# Mutating a minibinder against a TNT-related protein

The target is a glycohydrolase toxin TNT-related protein from Actinomycetes, possibly a single domain of it.

Target sequence: DASAWLQKLGVPREYRKEALQSFQPGTVSLEVAGSAQYGLRFFGGGSEALGRYITPNLPATRSDLALPSVNTMERLAQFRITEGSEYISGRVGPNFGYPGGGIQYYVPDPNVLVRVE

Starting binder: DDDDDFRFEFYDSEGDDDDGDDDDDDEDDREEIHHLLWVIDVFEQNILRLEEALKGGDPDERKEYAKQMELILKKMKKAKKKLKEFIEDSDDD

Modelled complex:
């Protein structure tokens, strides 16, 4: 079902596999952004402020978010998801040697992310 | 688009000079005030979560929580300063 959602949203097949592998199986849901839907993103080093993955609530450790070492996490951005946009919510799967388990949103079209800080 | 479509409300984070030249904008000021209030509210909610988290966790986790608290407090202080300037509308010293 989640793969079909990503196909509907225009995500190419290769990137659909990558996106779904970033989540714990069975934890994903398709969501529609409300008028005040936000997310936070740690960035720095080899990681840029804008990206398709954001997290709604702190604390969110490197282990929770399974972030690679190229992301120094020294900086933080806040984004609003444009109201009405569809996104995937779920728990972060194991990656980069971290167990994951935090909540993340995957926003297939980064153009709907508005940086508010 | 030809450029990095990355640019939302900020051009870069290193520039200390925010060079808005706003001649026309009681409504833009109200919109910015609502924007800043929302930004601050999100940060305050997350400060509360971090404060609760700091009561527990092992030392490595608490170090990470404290770093996240530092990041949020810095951004919220900047947002509150900007909000104060909009509300007071003039020199206040």
């Amino acid at each position: 079902d989640a793969s079909a959602w990503l196909q509907k949203l225009g995500v190419p097949r290769e990137y659909r596999k990558e996106a779904l592998q970033s989540f714990q199986p069975g934890t994903v849901s398709l969501e529609v952004a409300g008028s005040a839907q936000y997310g936070l993103r740690f960035f720095g080093g080899g990681s840029e402020a804008l990206g398709r993955y954001i997290t709604p609530n702190l604390p969110a450790t490197r282990s929770d978010l399974a972030l690679p070492s190229v992301n120094t996490m020294e900086r933080l951005a806040q984004f609003r998801i444009t109201e009405g946009s569809e996104y995937i919510s779920g728990r972060v799967g194991p990656n980069f040697g971290y167990p994951g388990g935090g909540i993340q949103y995957y926003v297939p079209d980064p153009n709907v992310l508005v940086r508010v800080e | 688009d030809d450029d990095d479509d990355f640019r939302f409300e900020f051009y870069d984070s290193e520039g200390d000079d925010d060079d808005g030249d706003d001649d026309d904008d009681d409504e833009d000021d109200r919109e910015e005030i609502h924007h800043l209030l929302w930004v601050i509210d999100v940060f305050e909610q997350n400060i509360l979560r971090l404060e609760e988290a700091l009561k527990g966790g092992d030392p490595d986790e608490r170090k990470e929580y404290a770093k996240q608290m530092e990041l949020i407090l810095k951004k919220m202080k900047k947002a509150k300063k900007k909000l104060k300037e909009f509300i007071e509308d003039s020199d206040d010293d």

Every structure and binding outcome here comes from prediction, and none from measurement.

## Trial 1: L36Y + A79E

L36Y + A79E is predicted to bind more tightly than the starting design and becomes the reference, the design on which further mutations are made and judged. Binder position 36, in helix 2, has no consistent target contact with either side chain. In helix 3, A79 only grazes target E117, whereas E79 rests against it. Added contact may outweigh the repulsion between the glutamates, but neither mutation is tested alone.

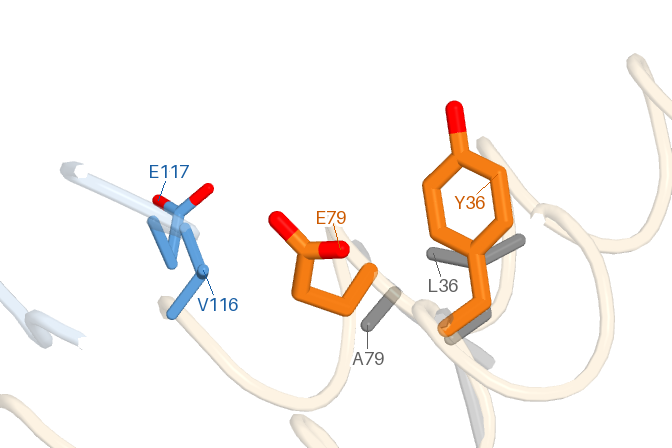
A79E and L36Y near target V116 and E117, with old side chains gray, new ones orange and target residues blue. Throughout, dashed lines are the polar contacts of just the one model drawn; the text follows the consensus of the predictions, so the two can differ.

## Trial 2: Y65V + E79K

Y65V + E79K is computed to be strongly unfavorable and is discarded. The variant cannot be placed reliably on the target. In the reference, binder Y65 in helix 3 lies against target loop residues P59 and T61, a surface that valine may be too short to cover. Lysine at 79 should suit acidic target E117, so the lost ring is the likelier cause, though this is unproven.

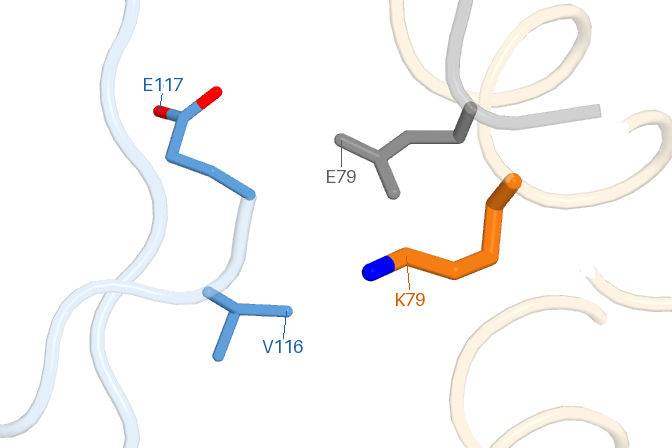
E79K beside target V116 and E117.

## Trial 3: N46D + R49H

With N46D + R49H, the binder is predicted to bind far more weakly, and the reference stands. No dependable binding mode emerges. In helix 2 of the reference, N46 hydrogen bonds to the target L58 backbone and R49 to target N57, and both touch L58. Aspartate lacks the amide hydrogen donor and histidine lacks arginine's reach, so either could loosen the hold on this loop.

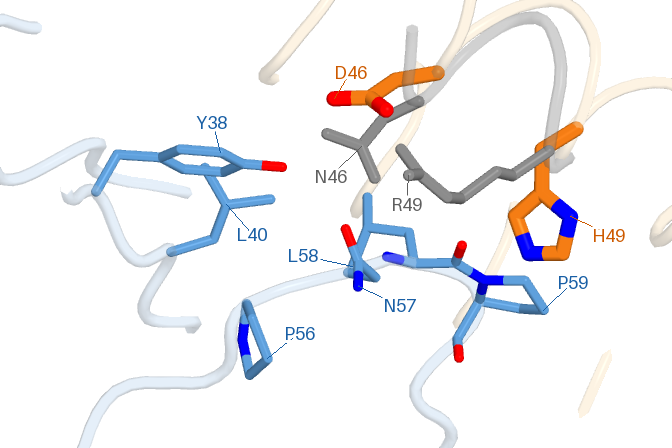
N46D and R49H, with the variant laid onto the reference pose, near target Y38, L40 and P56 to P59.

## Trial 4: H35M

H35M is computed to be neutral and is not kept. Binder H35 in helix 2 leans on target V116, while methionine finds no lasting partner. Meanwhile, contact with target L76 passes from binder K75 to L71. The histidine's contact with V116 appears dispensable.

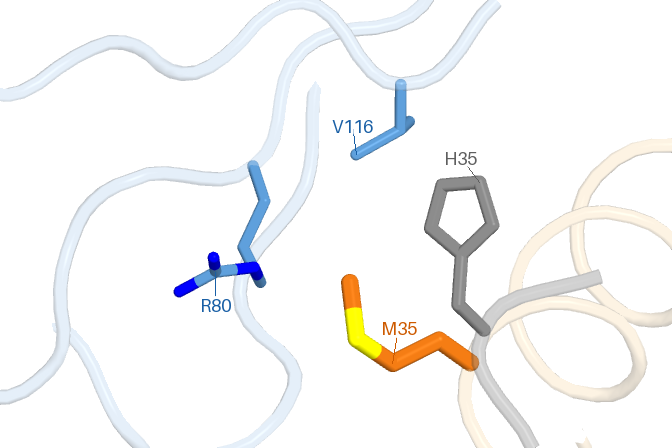
H35M near target R80 and V116.

## Trial 5: E27R + F43L + K75L

E27R + F43L + K75L is computed to be favorable and becomes the reference. Binder position 27 stays clear of the target. In helix 2, L43 retains phenylalanine's contact with target Q78 but not with E117. In helix 3, L75 still touches target L76 and E117, giving up lysine's salt bridge to E117 and hydrogen bond to the L76 backbone, but also escaping the positive charge of target R115.

Binder L71 gains contact with target R75 and L76, while binder H35, W38 and V42 each lose some contact. A more hydrophobic surface against L76 may help, although no mutation can be credited individually.

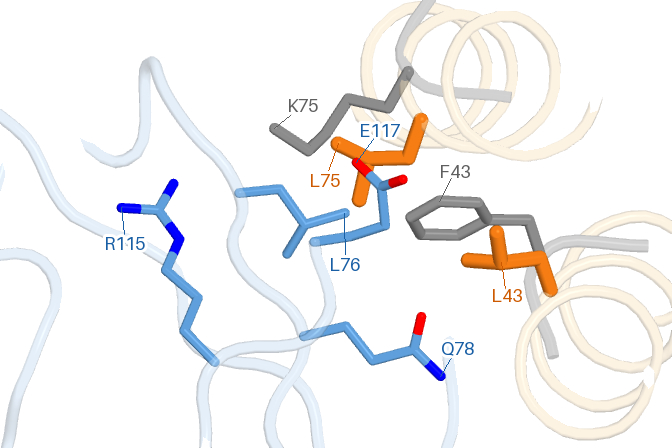
K75L and F43L with target L76, Q78, R115 and E117.

## Trial 6: E79Q

Predicted binding is essentially unchanged by E79Q, so E79 stays. Glutamine removes the charge clash with target E117, touches target V116 and bonds to the E117 backbone. However, the binder repositions, and its K82 loses a salt bridge to E117 while forming other contacts there. These gains and losses may cancel.

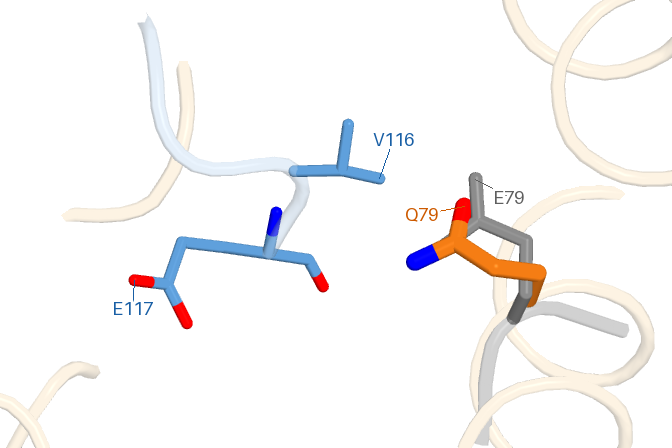
E79Q beside target V116 and E117.

## Trial 7: L50M + L71D

L50M + L71D is predicted to bind much more weakly and is dropped. Its position on the target is too uncertain to interpret. In the reference, binder L50 in helix 2 meets target L58 and P59, and L71 in helix 3 nestles among the target strand residues F42, E74, R75 and L76. Methionine is a mild replacement, whereas aspartate brings charge to a largely nonpolar contact beside acidic E74, making L71D the stronger suspect.

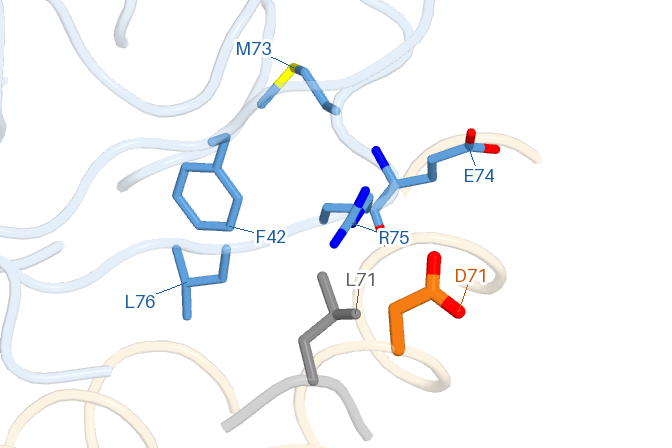
L71D with target F42 and M73 to L76.

## Trial 8: N46Q + K67R

The computed effect of N46Q + K67R is negligible, and neither mutation is retained. Binder Q46 preserves the bond to the target L58 backbone, adds hydrogen bonds to target Y38 and N57, and reaches L40. In helix 3, K67 merely brushes target E74, while R67 bonds to the target M73 backbone. The binder also moves, losing contacts that include its E64 bond to the target R62 backbone. New hydrogen bonds need not bring a net gain.

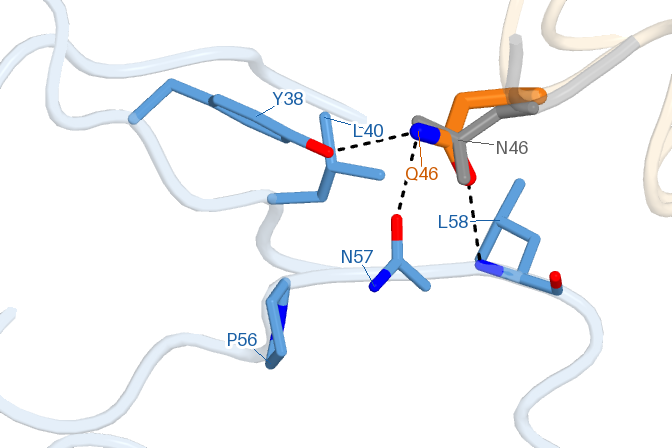
N46Q with target Y38, L40 and P56 to L58.

## Trial 9: W38L + E64Y + I72S

W38L + E64Y + I72S is computed to be highly unfavorable, so the reference is kept. In binder helix 2, L38 holds target Y38 but loses A36. In helix 3, Y64 spreads over target T61, R62 and M73 without glutamate's bond to the R62 backbone, and S72 scarcely reaches target L58, which isoleucine contacts well. As the binder shifts, its A53 leaves target P59 and its Y65 leaves T61. A weakened hold on this loop is a plausible cause, but the mutations are not separated.

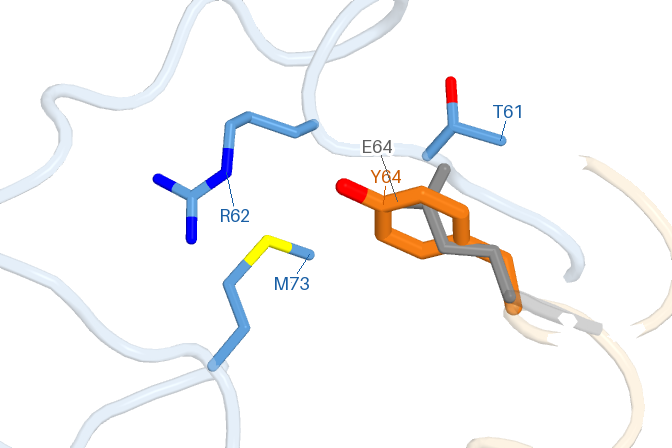
E64Y with target T61, R62 and M73.

## Trial 10: Y65A + Q68L + L75M

Far weaker binding is predicted for Y65A + Q68L + L75M, which is set aside. No credible docked arrangement is found. In binder helix 3, alanine removes the ring covering target P59 and T61. Leucine could mimic Q68's contact with target F42 and L58, but its side chain cannot hydrogen bond to the target A60 backbone. M75, replacing the leucine against target L76 and E117, looks the mildest change, though any of these may contribute.

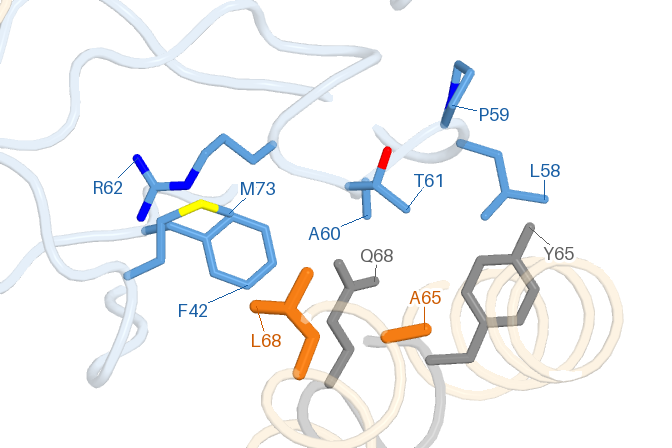
Q68L and Y65A with target F42, L58 to R62, and M73.

## Trial 11: V39I

V39I is predicted to bind about as tightly as the reference and is not adopted. At this helix 2 position, both side chains touch target Y38 and V116. The binder adjusts its placement, and the extra carbon finds no new partner.

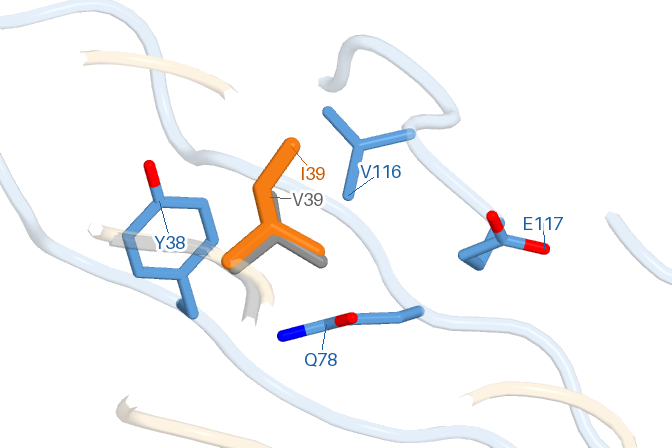
V39I with target Y38, Q78, V116 and E117.

## Trial 12: L43P + E64D + Y65W

L43P + E64D + Y65W is computed to be markedly unfavorable and is not carried forward. Binder P43 still touches target Q78, but proline tends to disrupt a helix. The shorter D64 loses target T61 and the bond to the R62 backbone, while W65 keeps target P59 but not T61. Near target E117, a salt bridge passes from binder K82 to K78. Helix strain, lost loop contacts or both could account for the result.

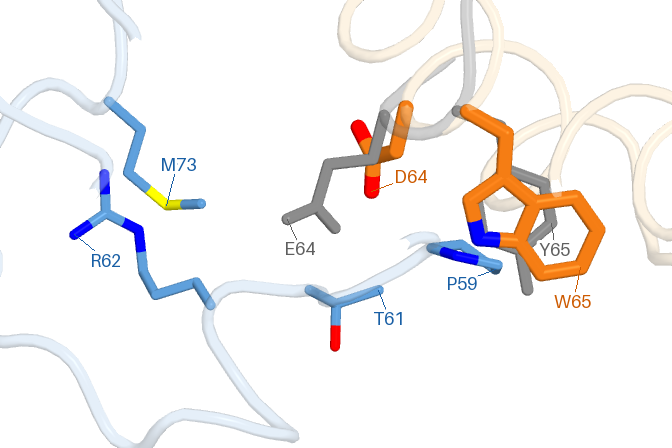
Y65W and E64D with target P59, T61, R62 and M73.

## Trial 13: V39A

V39A is predicted to bind more tightly and becomes the reference. Binder A39 keeps contact with target Y38 and V116, and its backbone now hydrogen bonds to target Q78. Nearby, binder H35 bonds to target R80 and, through its backbone, to Y38. Some contacts lapse, including binder L75 with target E117, and binder E79 is no longer close to that residue's charge. Removing the branched side chain probably lets helix 2 settle closer to the target strands.

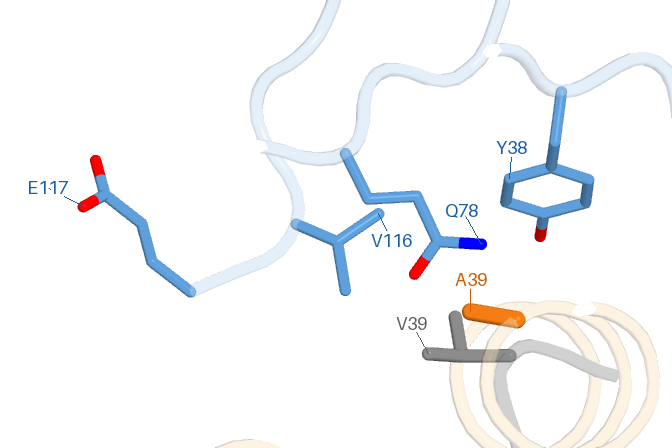
V39A with target Y38, Q78, V116 and E117.

## Trial 14: Q68N

Q68N is computed to make little difference, and Q68 remains. The shorter amide in binder helix 3 still touches target F42 and bonds to the A60 backbone. It adds contact with target L58, while binder I72 loses target L76. Either amide seems to serve here.

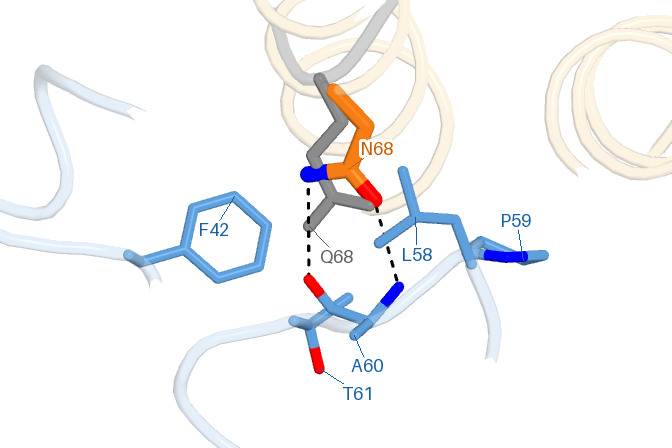
Q68N with target F42 and L58 to T61.

## Trial 15: A39G

For A39G, predicted binding stays level with the reference, which keeps alanine. Binder G39 loses contact with target Y38 and V116 but preserves the backbone hydrogen bond to target Q78. This suggests that close approach matters more here than side-chain packing.

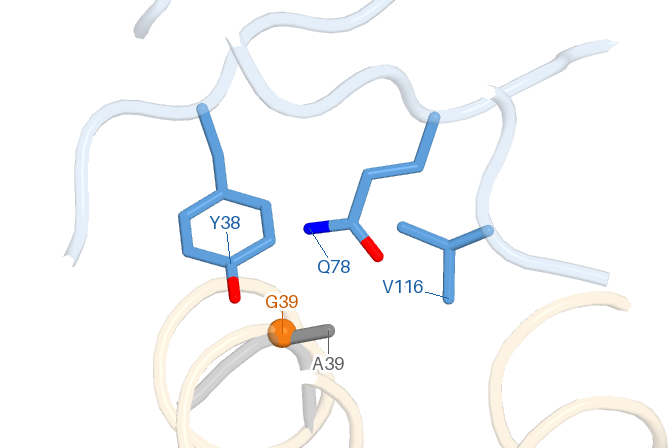
A39G with target Y38, Q78 and V116.

## Trial 16: W38N

W38N is computed to be neither favorable nor unfavorable and is not retained. Binder W38 covers target S35, A36 and Y38, and asparagine still reaches A36 and Y38 as the binder resettles. A large aromatic ring is apparently unnecessary at this spot.

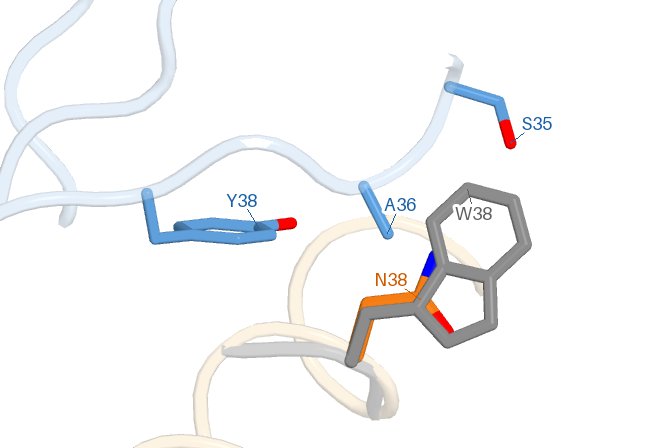
W38N with target S35, A36 and Y38.

## Trial 17: E9R

E9R leaves predicted binding much as it was, and the reference is unchanged. Position 9, in binder helix 1, makes no persistent target contact with either residue, which fits the indifference to charge reversal.

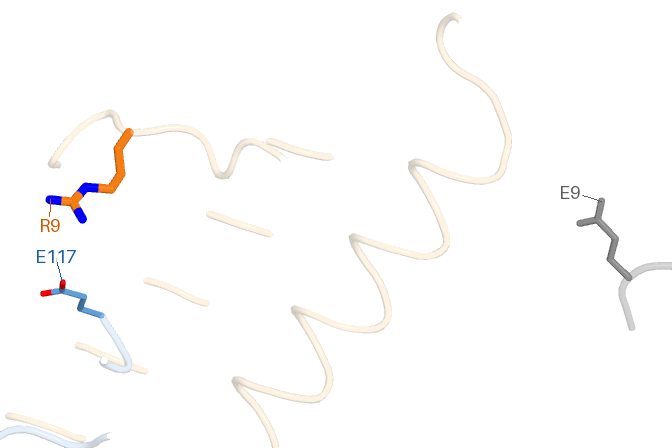
E9R and target E117, with the old binder laid onto the new pose.

## Trial 18: W38M + L50Y

W38M + L50Y is predicted to bind far more weakly and is discarded. Binder M38 keeps target A36 and Y38, as the tolerated asparagine does, so suspicion falls on L50Y. Tyrosine still meets target L58 and P59, but binder N46 loses its bonds to the target P56 and L58 backbone, and binder A53 leaves P59. A new bond from binder R49 to the L58 backbone does not compensate. The bulky ring may wedge helix 2 away from the loop.

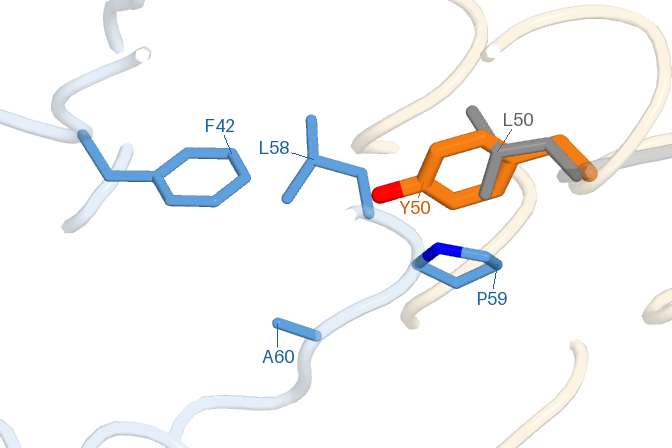
L50Y with target F42 and L58 to A60.

## The final design

The best design is the reference from trial 13, carrying E27R + L36Y + V39A + F43L + K75L + A79E. It is predicted to bind far more tightly than the starting design, with a confidently modelled interface.

Final binder: DDDDDFRFEFYDSEGDDDDGDDDDDDRDDREEIHHYLWAIDVLEQNILRLEEALKGGDPDERKEYAKQMELILKLMKKEKKKLKEFIEDSDDD

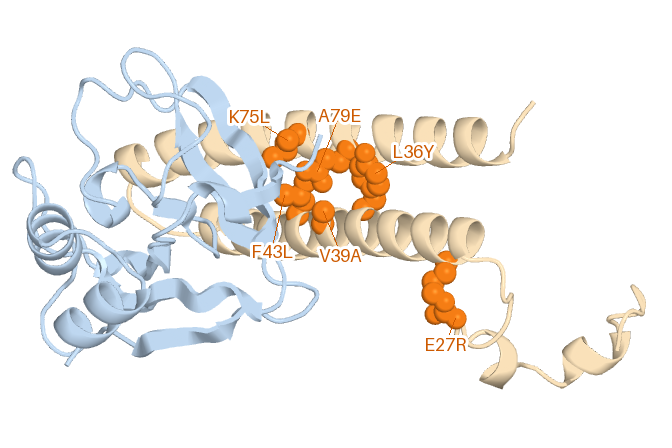
The final complex, with the target pale blue, the binder pale orange and side chains that differ from the start as orange spheres.

## What this target wants

The predictions favor a close fit around the target loop from P56 to T61 and the adjoining R62. Binder L50, A53, Y65 and I72 supply nonpolar surface against target L58, P59 and T61. Amides at binder 46 and 68, together with R49 and E64, supply hydrogen bonds, mostly to the target backbone. Either asparagine or glutamine appears acceptable at both amide positions.

Against the target strands, the predictions favor leucines at binder 71 and 75 beside target L76, and a small residue, alanine or glycine, at 39. With alanine there, binder H35 engages target Y38 and R80. Binder positions 9, 38 and 79 each accept a substitution with little computed effect.

The predictions argue against charge at binder 46 or 71, a bulky ring at 50, proline at 43, serine at 72, loss of the amide at 68, and replacement of R49, E64 or Y65. Each of these comes from a trial with several mutations, so they mark likely sensitive sites rather than established individual effects.